Researcher: How does a nanobody cover exposed hydrophobic side chains while satisfying the polar backbone beside them? That is the problem at this helix-and-loop site on a DUF4176 domain-containing protein from an unclassified Bifidobacterium.

Target: MFRTDEWLPIGSVVHVEDTNRLLMIAGAMQRDEATGKLWDYMGYPYPEGSTDPLKGVLFNKSGVDGVYSIGYLPAEGLNYLQMLKENEPEYLKAKEQAGSGADSVPADDGDEPAGDGGEA

Starting nanobody, numbered sequentially rather than by antibody convention: QVQLQESGGGLVQPGGSLRLSCAASGSVDDILVIGWYRQAPGKQRELVAAIINGERIEYADSVKGRFTISRDNAKNTVYLQMNSLKPEDTAVYYCTAMLYSDLKFYWGQGTQVTVSS

Backbone model:
């Protein structure tokens, strides 16, 4: 079972714990506007992608239990990963402040309702 | 795990040349990305050049035509030939590698390159 604390490239195809669909990563350091909480990733079901932009799935690195494809890494992509790493301390501080339960399990109180982050 | 050891930095005049070397050891068959980043004072670390999947070469736009990355697989060594150096190339240059197995960036200690008259 592959797990990492490193940022995965946009376009990576992953599996998330307790889900039955693969997800394609489409965003990093994402805010759920409804709750104000921050999530490591937003992804869309793979292979369909963004068929409904309102159905993106929010999840954290800790929920990723499989990596099926690593996204394309041009020079700009490599720099983007490095920028995410450099900004991570501020992001983690903001994430803790935005979600007082952020130091618990990765998926706060059913905050993955949109995709099929698992529970129907 | 991979270990990276850099050499070749120094002081040069504008228009001069330097060649950086980075010797890799450990899990060298697991390398997905190997190359060079640099960081000038007050700036974010930025890509200079990289070899990806042993085949594709990427350069930052600011160094294209002046810098060349190459490797010697028998020695597990990557080189950065830096020609036509400018004061804006002044930075600490870091060798880096990312492994397939963990997607972690590993870094050398850095070598200072200073371009000034």

Modeller: Every structure and effect on binding here is computed, not measured. The binder's framework and V33 meet the target helix around L78, CDR2 follows the target loop at Y72 to P74, and CDR3 reaches target F2, L8 and I70.

Researcher: Does L103T in the binder raise, lower or preserve binding?

Modeller: It lowers predicted binding sharply. L103 in CDR3 rests against target F2, L8 and I70, and the mutant has no reliable placement. Threonine is probably too short and polar for that hydrophobic patch.

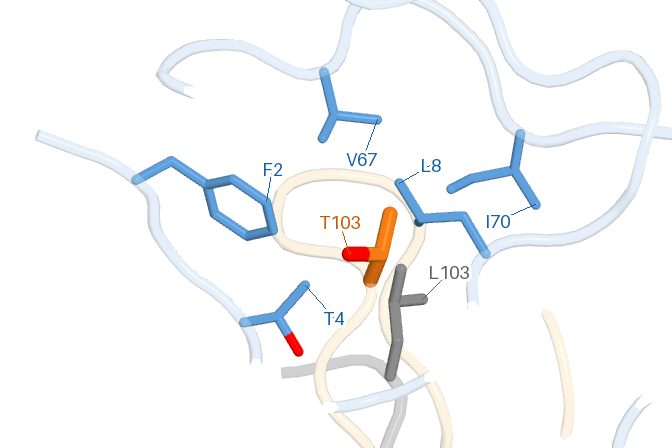
L103T near target F2, T4, L8, V67 and I70, with the old side chain gray, the new orange and target residues blue. Dashes in these pictures mark polar contacts in a single prediction; the text counts only contacts that most of the models share.

Researcher: What do L32V, R56K, D102A and K104R together do to affinity?

Modeller: Predicted affinity falls steeply. Originally, L32 grazes target I70, R56 meets target Y72 and L73, D102 makes a backbone hydrogen bond to target T4, and K104 touches target E6. The new contacts are uncertain, and no single change can be blamed.

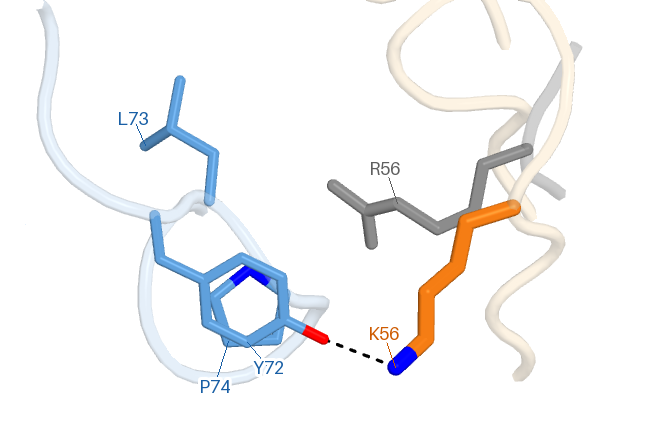
R56K beside target Y72, L73 and P74.

Researcher: What would you anticipate from R56W?

Modeller: A large predicted decline. R56 in CDR2 lies against target Y72 and hydrogen-bonds to the backbone of target L73. The mutant finds no convincing fit, perhaps because a rigid indole cannot follow arginine's path.

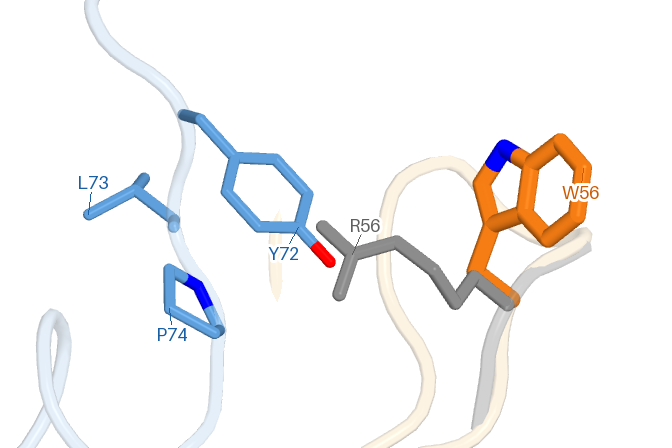
R56W beside target Y72, L73 and P74.

Researcher: How would E58S change the interaction?

Modeller: It is expected to weaken it greatly. E58 in CDR2 lies along target P74 and A75, hydrogen-bonding to the latter's backbone. Serine's contacts are unresolved, but it probably cannot reach the start of that helix.

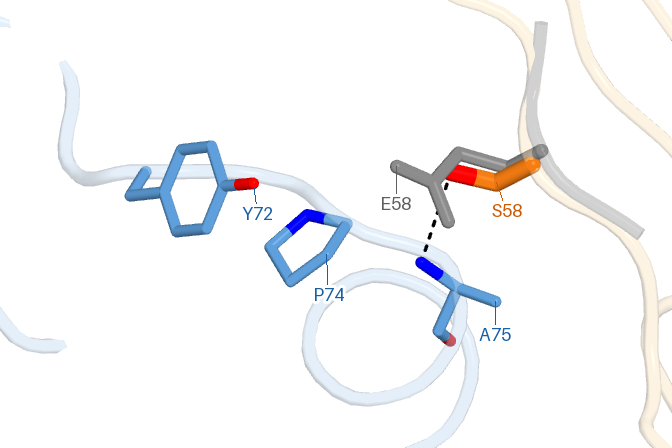
E58S near target Y72, P74 and A75.

Researcher: Gain, loss or no change from R56Q?

Modeller: Essentially no predicted change. Glutamine stays against target Y72 but loses the hydrogen bond to target L73, suggesting that neither that bond nor the charge is essential. The starting design remains the running best.

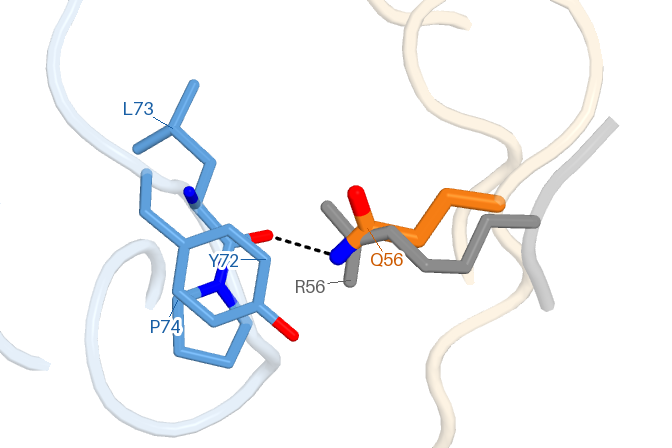
R56Q beside target Y72, L73 and P74.

Researcher: Do V33L, E58D, Y100W and D102E raise, lower or preserve binding?

Modeller: They lower modelled binding severely. The original residues meet target L78, P74 and A75, F2 (faintly), and T4, respectively. The mutant cannot be placed reliably. Aspartate may fall short of target A75, though that change is not isolated.

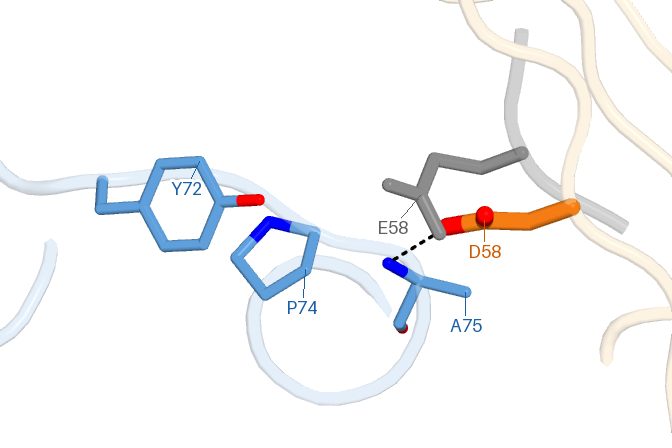
E58D near target Y72, P74 and A75.

Researcher: What do A50T, R56L, Y59R and Y100R do to affinity?

Modeller: They greatly reduce predicted affinity, leaving the arrangement uncertain. Binder A50, Y59 and Y100 only brush target L78, A75 and F2, respectively. Losing the polar side chain beside target Y72 may matter, but so may the other changes.

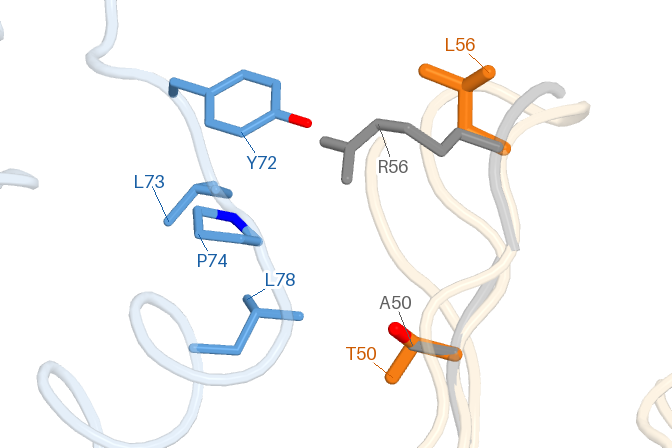
R56L and A50T laid onto the earlier pose, with target Y72, L73, P74 and L78.

Researcher: What would you expect from A50M alone?

Modeller: A large predicted decline, with no dependable fit. A50 in CDR2 lightly touches target L78. Light contact need not mean spare room, and methionine may crowd the helix.

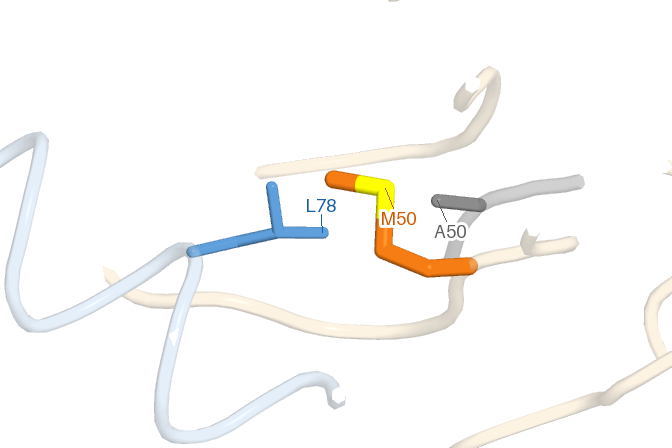
A50M beside target L78.

Researcher: How would V33L, A50L, Y100G and L103I change the interaction?

Modeller: They are predicted to weaken it greatly. Binder V33 and A50 face target L78, Y100 skims target F2, and L103 occupies the neighbouring hydrophobic patch. The new contacts are unclear; crowding, a looser CDR3 or altered branching could each contribute.

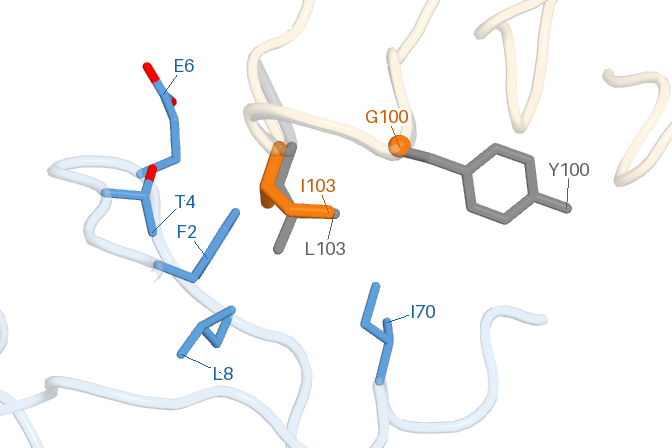
L103I and Y100G laid onto the earlier pose, with target F2, T4, E6, L8 and I70.

Researcher: Gain, loss or no change from V28I, E55T, M98L and K104E?

Modeller: A heavy predicted loss, without a settled placement. Binder V28 and E55 have no lasting target contact, M98 grazes target L73, and K104 lies against target E6. Reversing that lysine's charge could cause repulsion, although this mutant cannot establish it.

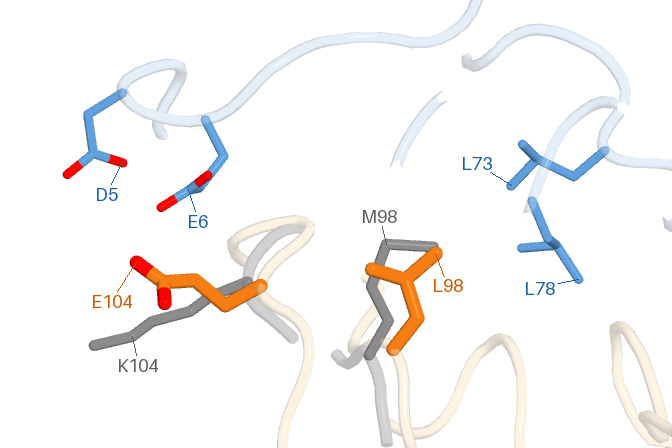
K104E and M98L with target D5, E6, L73 and L78.

Researcher: Does D102Y raise, lower or preserve binding?

Modeller: It lowers predicted binding sharply. D102 in CDR3 hydrogen-bonds to target T4 through its backbone, which tyrosine could also do. With the mutant's geometry uncertain, the contacts do not explain the loss.

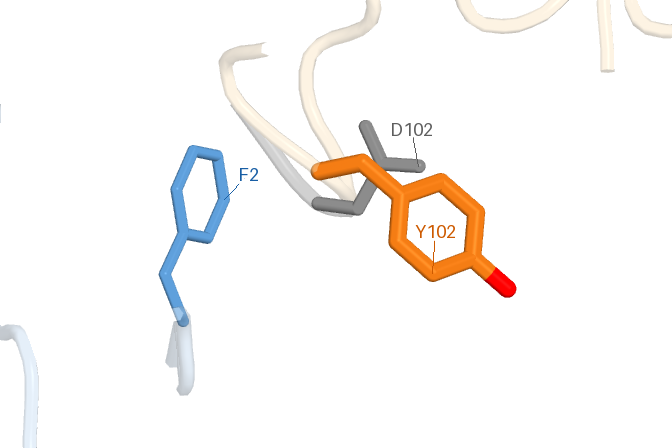
D102Y beside target F2.

Researcher: What does M98L alone do to affinity?

Modeller: It lowers predicted affinity, though less drastically. M98 in CDR3 only skims target L73, yet the leucine mutant lacks a reliable fit. So faint a contact offers little explanation.

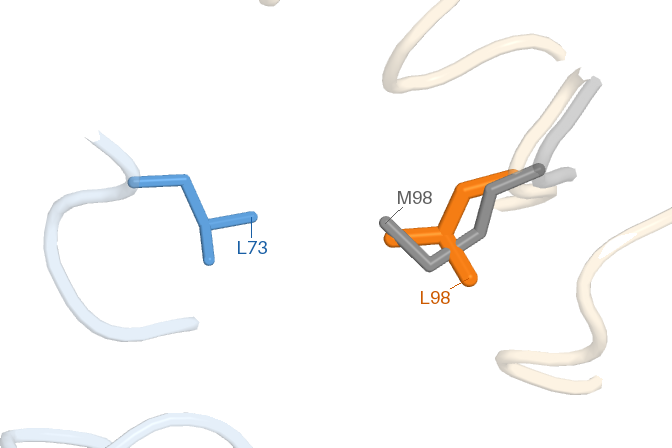
M98L beside target L73.

Researcher: What would you anticipate from Y59E?

Modeller: A predicted improvement, so Y59E joins the running best. Tyrosine and glutamate at this CDR2 position both merely brush target A75, while binder I52 loses its close contact with target L78. These contacts do not account for the gain.

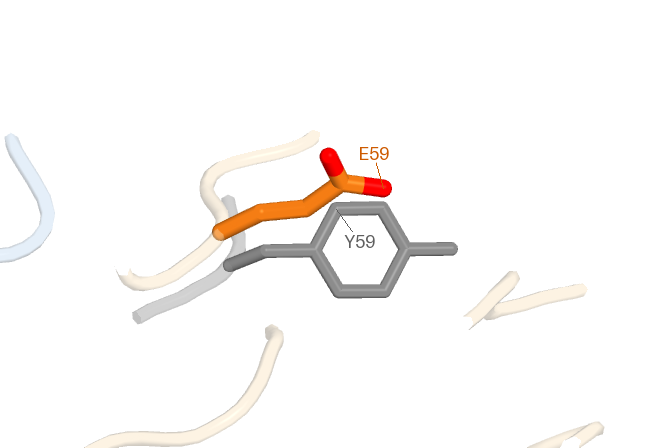
Y59E, with no target residue close enough to draw.

Researcher: How would R56F change the interaction on that background?

Modeller: It is expected to weaken it greatly. Here R56 lies against target Y72 and hydrogen-bonds both to it and to the backbone of target L73. Phenylalanine gives no trustworthy placement, suggesting again that an aromatic ring suits this spot poorly.

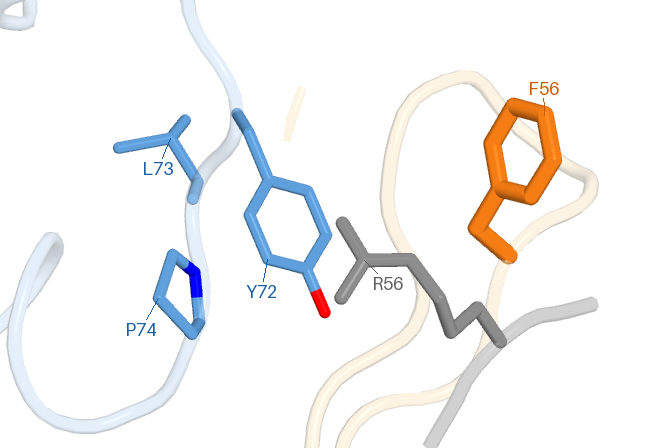
R56F beside target Y72, L73 and P74.

Researcher: Gain, loss or no change from R56L alone?

Modeller: A large predicted loss, with no clear replacement for arginine's contacts to target Y72 and L73. Since glutamine is tolerated, this position seems to need a flexible side chain with a polar end.

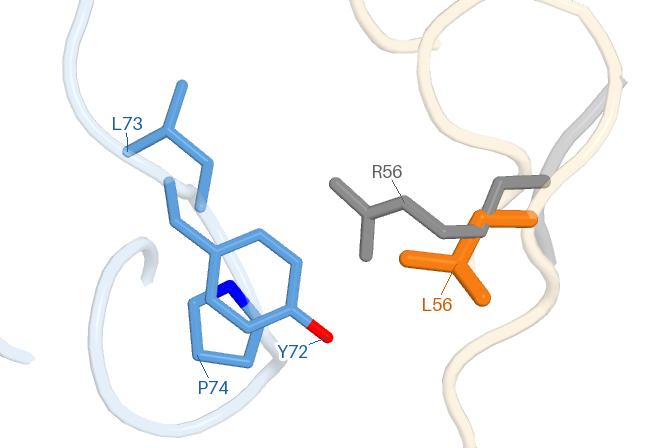
R56L beside target Y72, L73 and P74.

Researcher: Does F105W raise, lower or preserve binding?

Modeller: It raises predicted binding greatly and joins Y59E in the running best. F105 in CDR3 touches target L81, whereas tryptophan lies against target E6 and L78 and makes a backbone hydrogen bond to that glutamate. The larger ring may help bridge loop and helix. Meanwhile, binder R45 replaces W107 against target Q82, and binder D102 loses its bond to target T4.

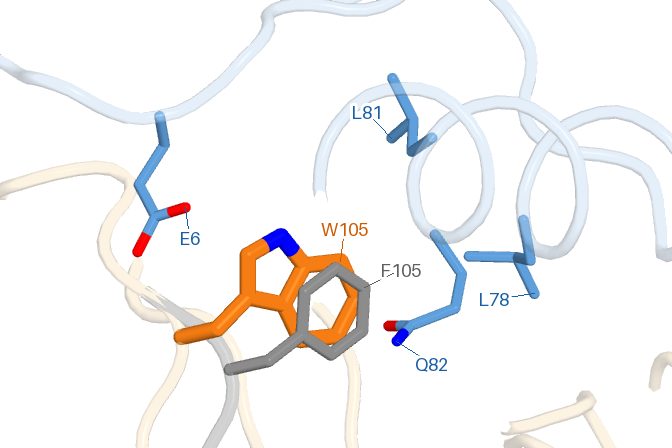
F105W among target E6, L78, L81 and Q82.

Researcher: What do V33P, I52N, R56K and D102N do to affinity?

Modeller: Predicted affinity drops steeply. In the running best, V33 and I52 graze target L73 and L78, R56 holds target Y72 and L73, and D102 brushes target F2 and T4. The mutant's contacts are unresolved. Proline might distort CDR1, or asparagine at 52 might suit the target leucines poorly.

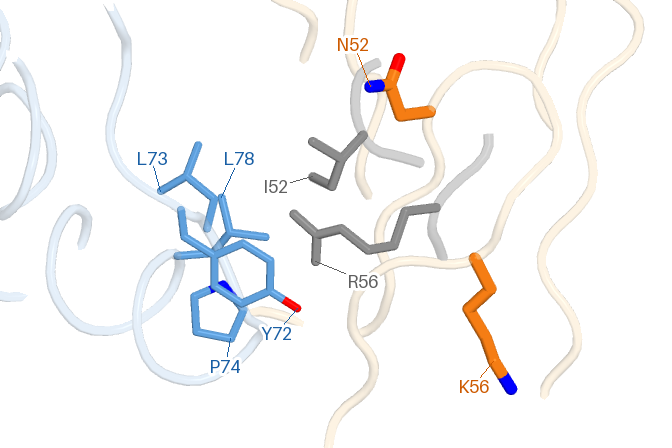
R56K and I52N laid onto the earlier pose, with target Y72, L73, P74 and L78.

Researcher: What would you expect from I52V, M98I, Y100R and L103M?

Modeller: A predicted improvement, and all are carried forward. Binder M103 keeps leucine's contacts with target F2 and I70 and trades target V67 for P9. Among light contacts, V52 still meets target L73 and L78, I98 shifts from target L73 to L78 and L81, and R100 now reaches target F2.

Elsewhere, binder V33 settles against target L78 and binder D102 regains its bond to target T4. However, binder Q44 and R45 lose their hold around target Q82 and E86, and binder D61 approaches the like-charged target E76. Flexible methionine may fit the patch better, but no change can take the credit alone.

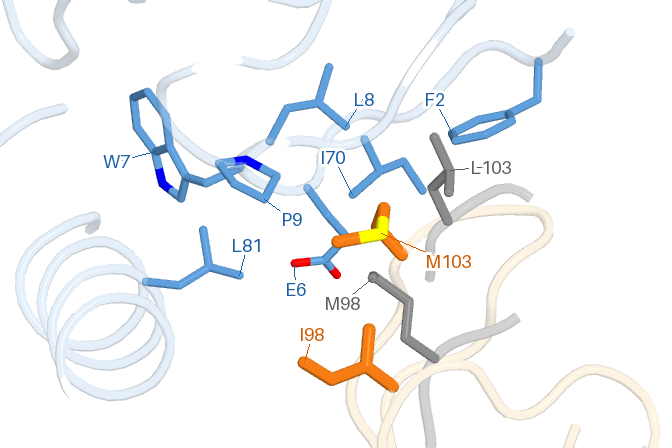
L103M and M98I with target F2, E6, W7, L8, P9, I70 and L81.

Researcher: Which design is best overall?

Modeller: The one carrying I52V, Y59E, M98I, Y100R, L103M and F105W. Its interface is confidently modelled, and its predicted binding is far better than the starting design's: QVQLQESGGGLVQPGGSLRLSCAASGSVDDILVIGWYRQAPGKQRELVAAIVNGERIEEADSVKGRFTISRDNAKNTVYLQMNSLKPEDTAVYYCTAILRSDMKWYWGQGTQVTVSS

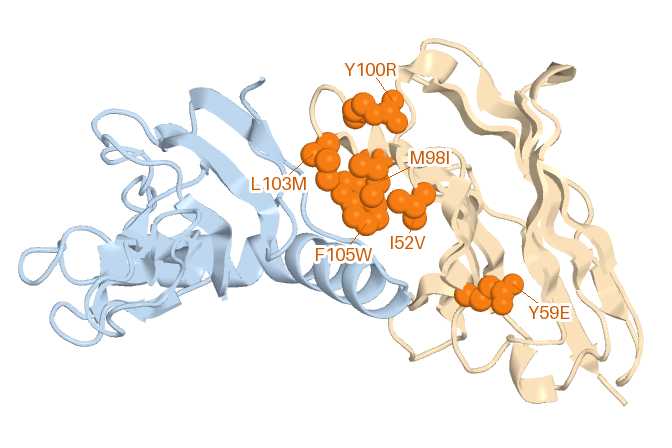
The final complex, with the target pale blue, the binder pale orange and side chains that differ from the start as orange spheres.

Researcher: What does this target want from a binder?

Modeller: The predictions favor hydrophobic cover for target L78 from binder V33, Y37 and L47, and methionine or leucine at 103 against target F2 and I70. They favor tryptophan at 105, which in the final design rests against target L81, Q82 and K85, so its earlier bridge to target E6 appears dispensable. Along target Y72 to A75, they prefer long polar side chains: arginine or glutamine at binder 56 and glutamate at 58. Glutamate at 59 and aspartate at 102 are also favored, for less evident reasons.

They argue against aromatics or leucine at 56, serine at 58, threonine at 103, methionine at 50, leucine at 98 and tyrosine at 102. Even positions that scarcely meet the target can be sensitive to the choice of side chain.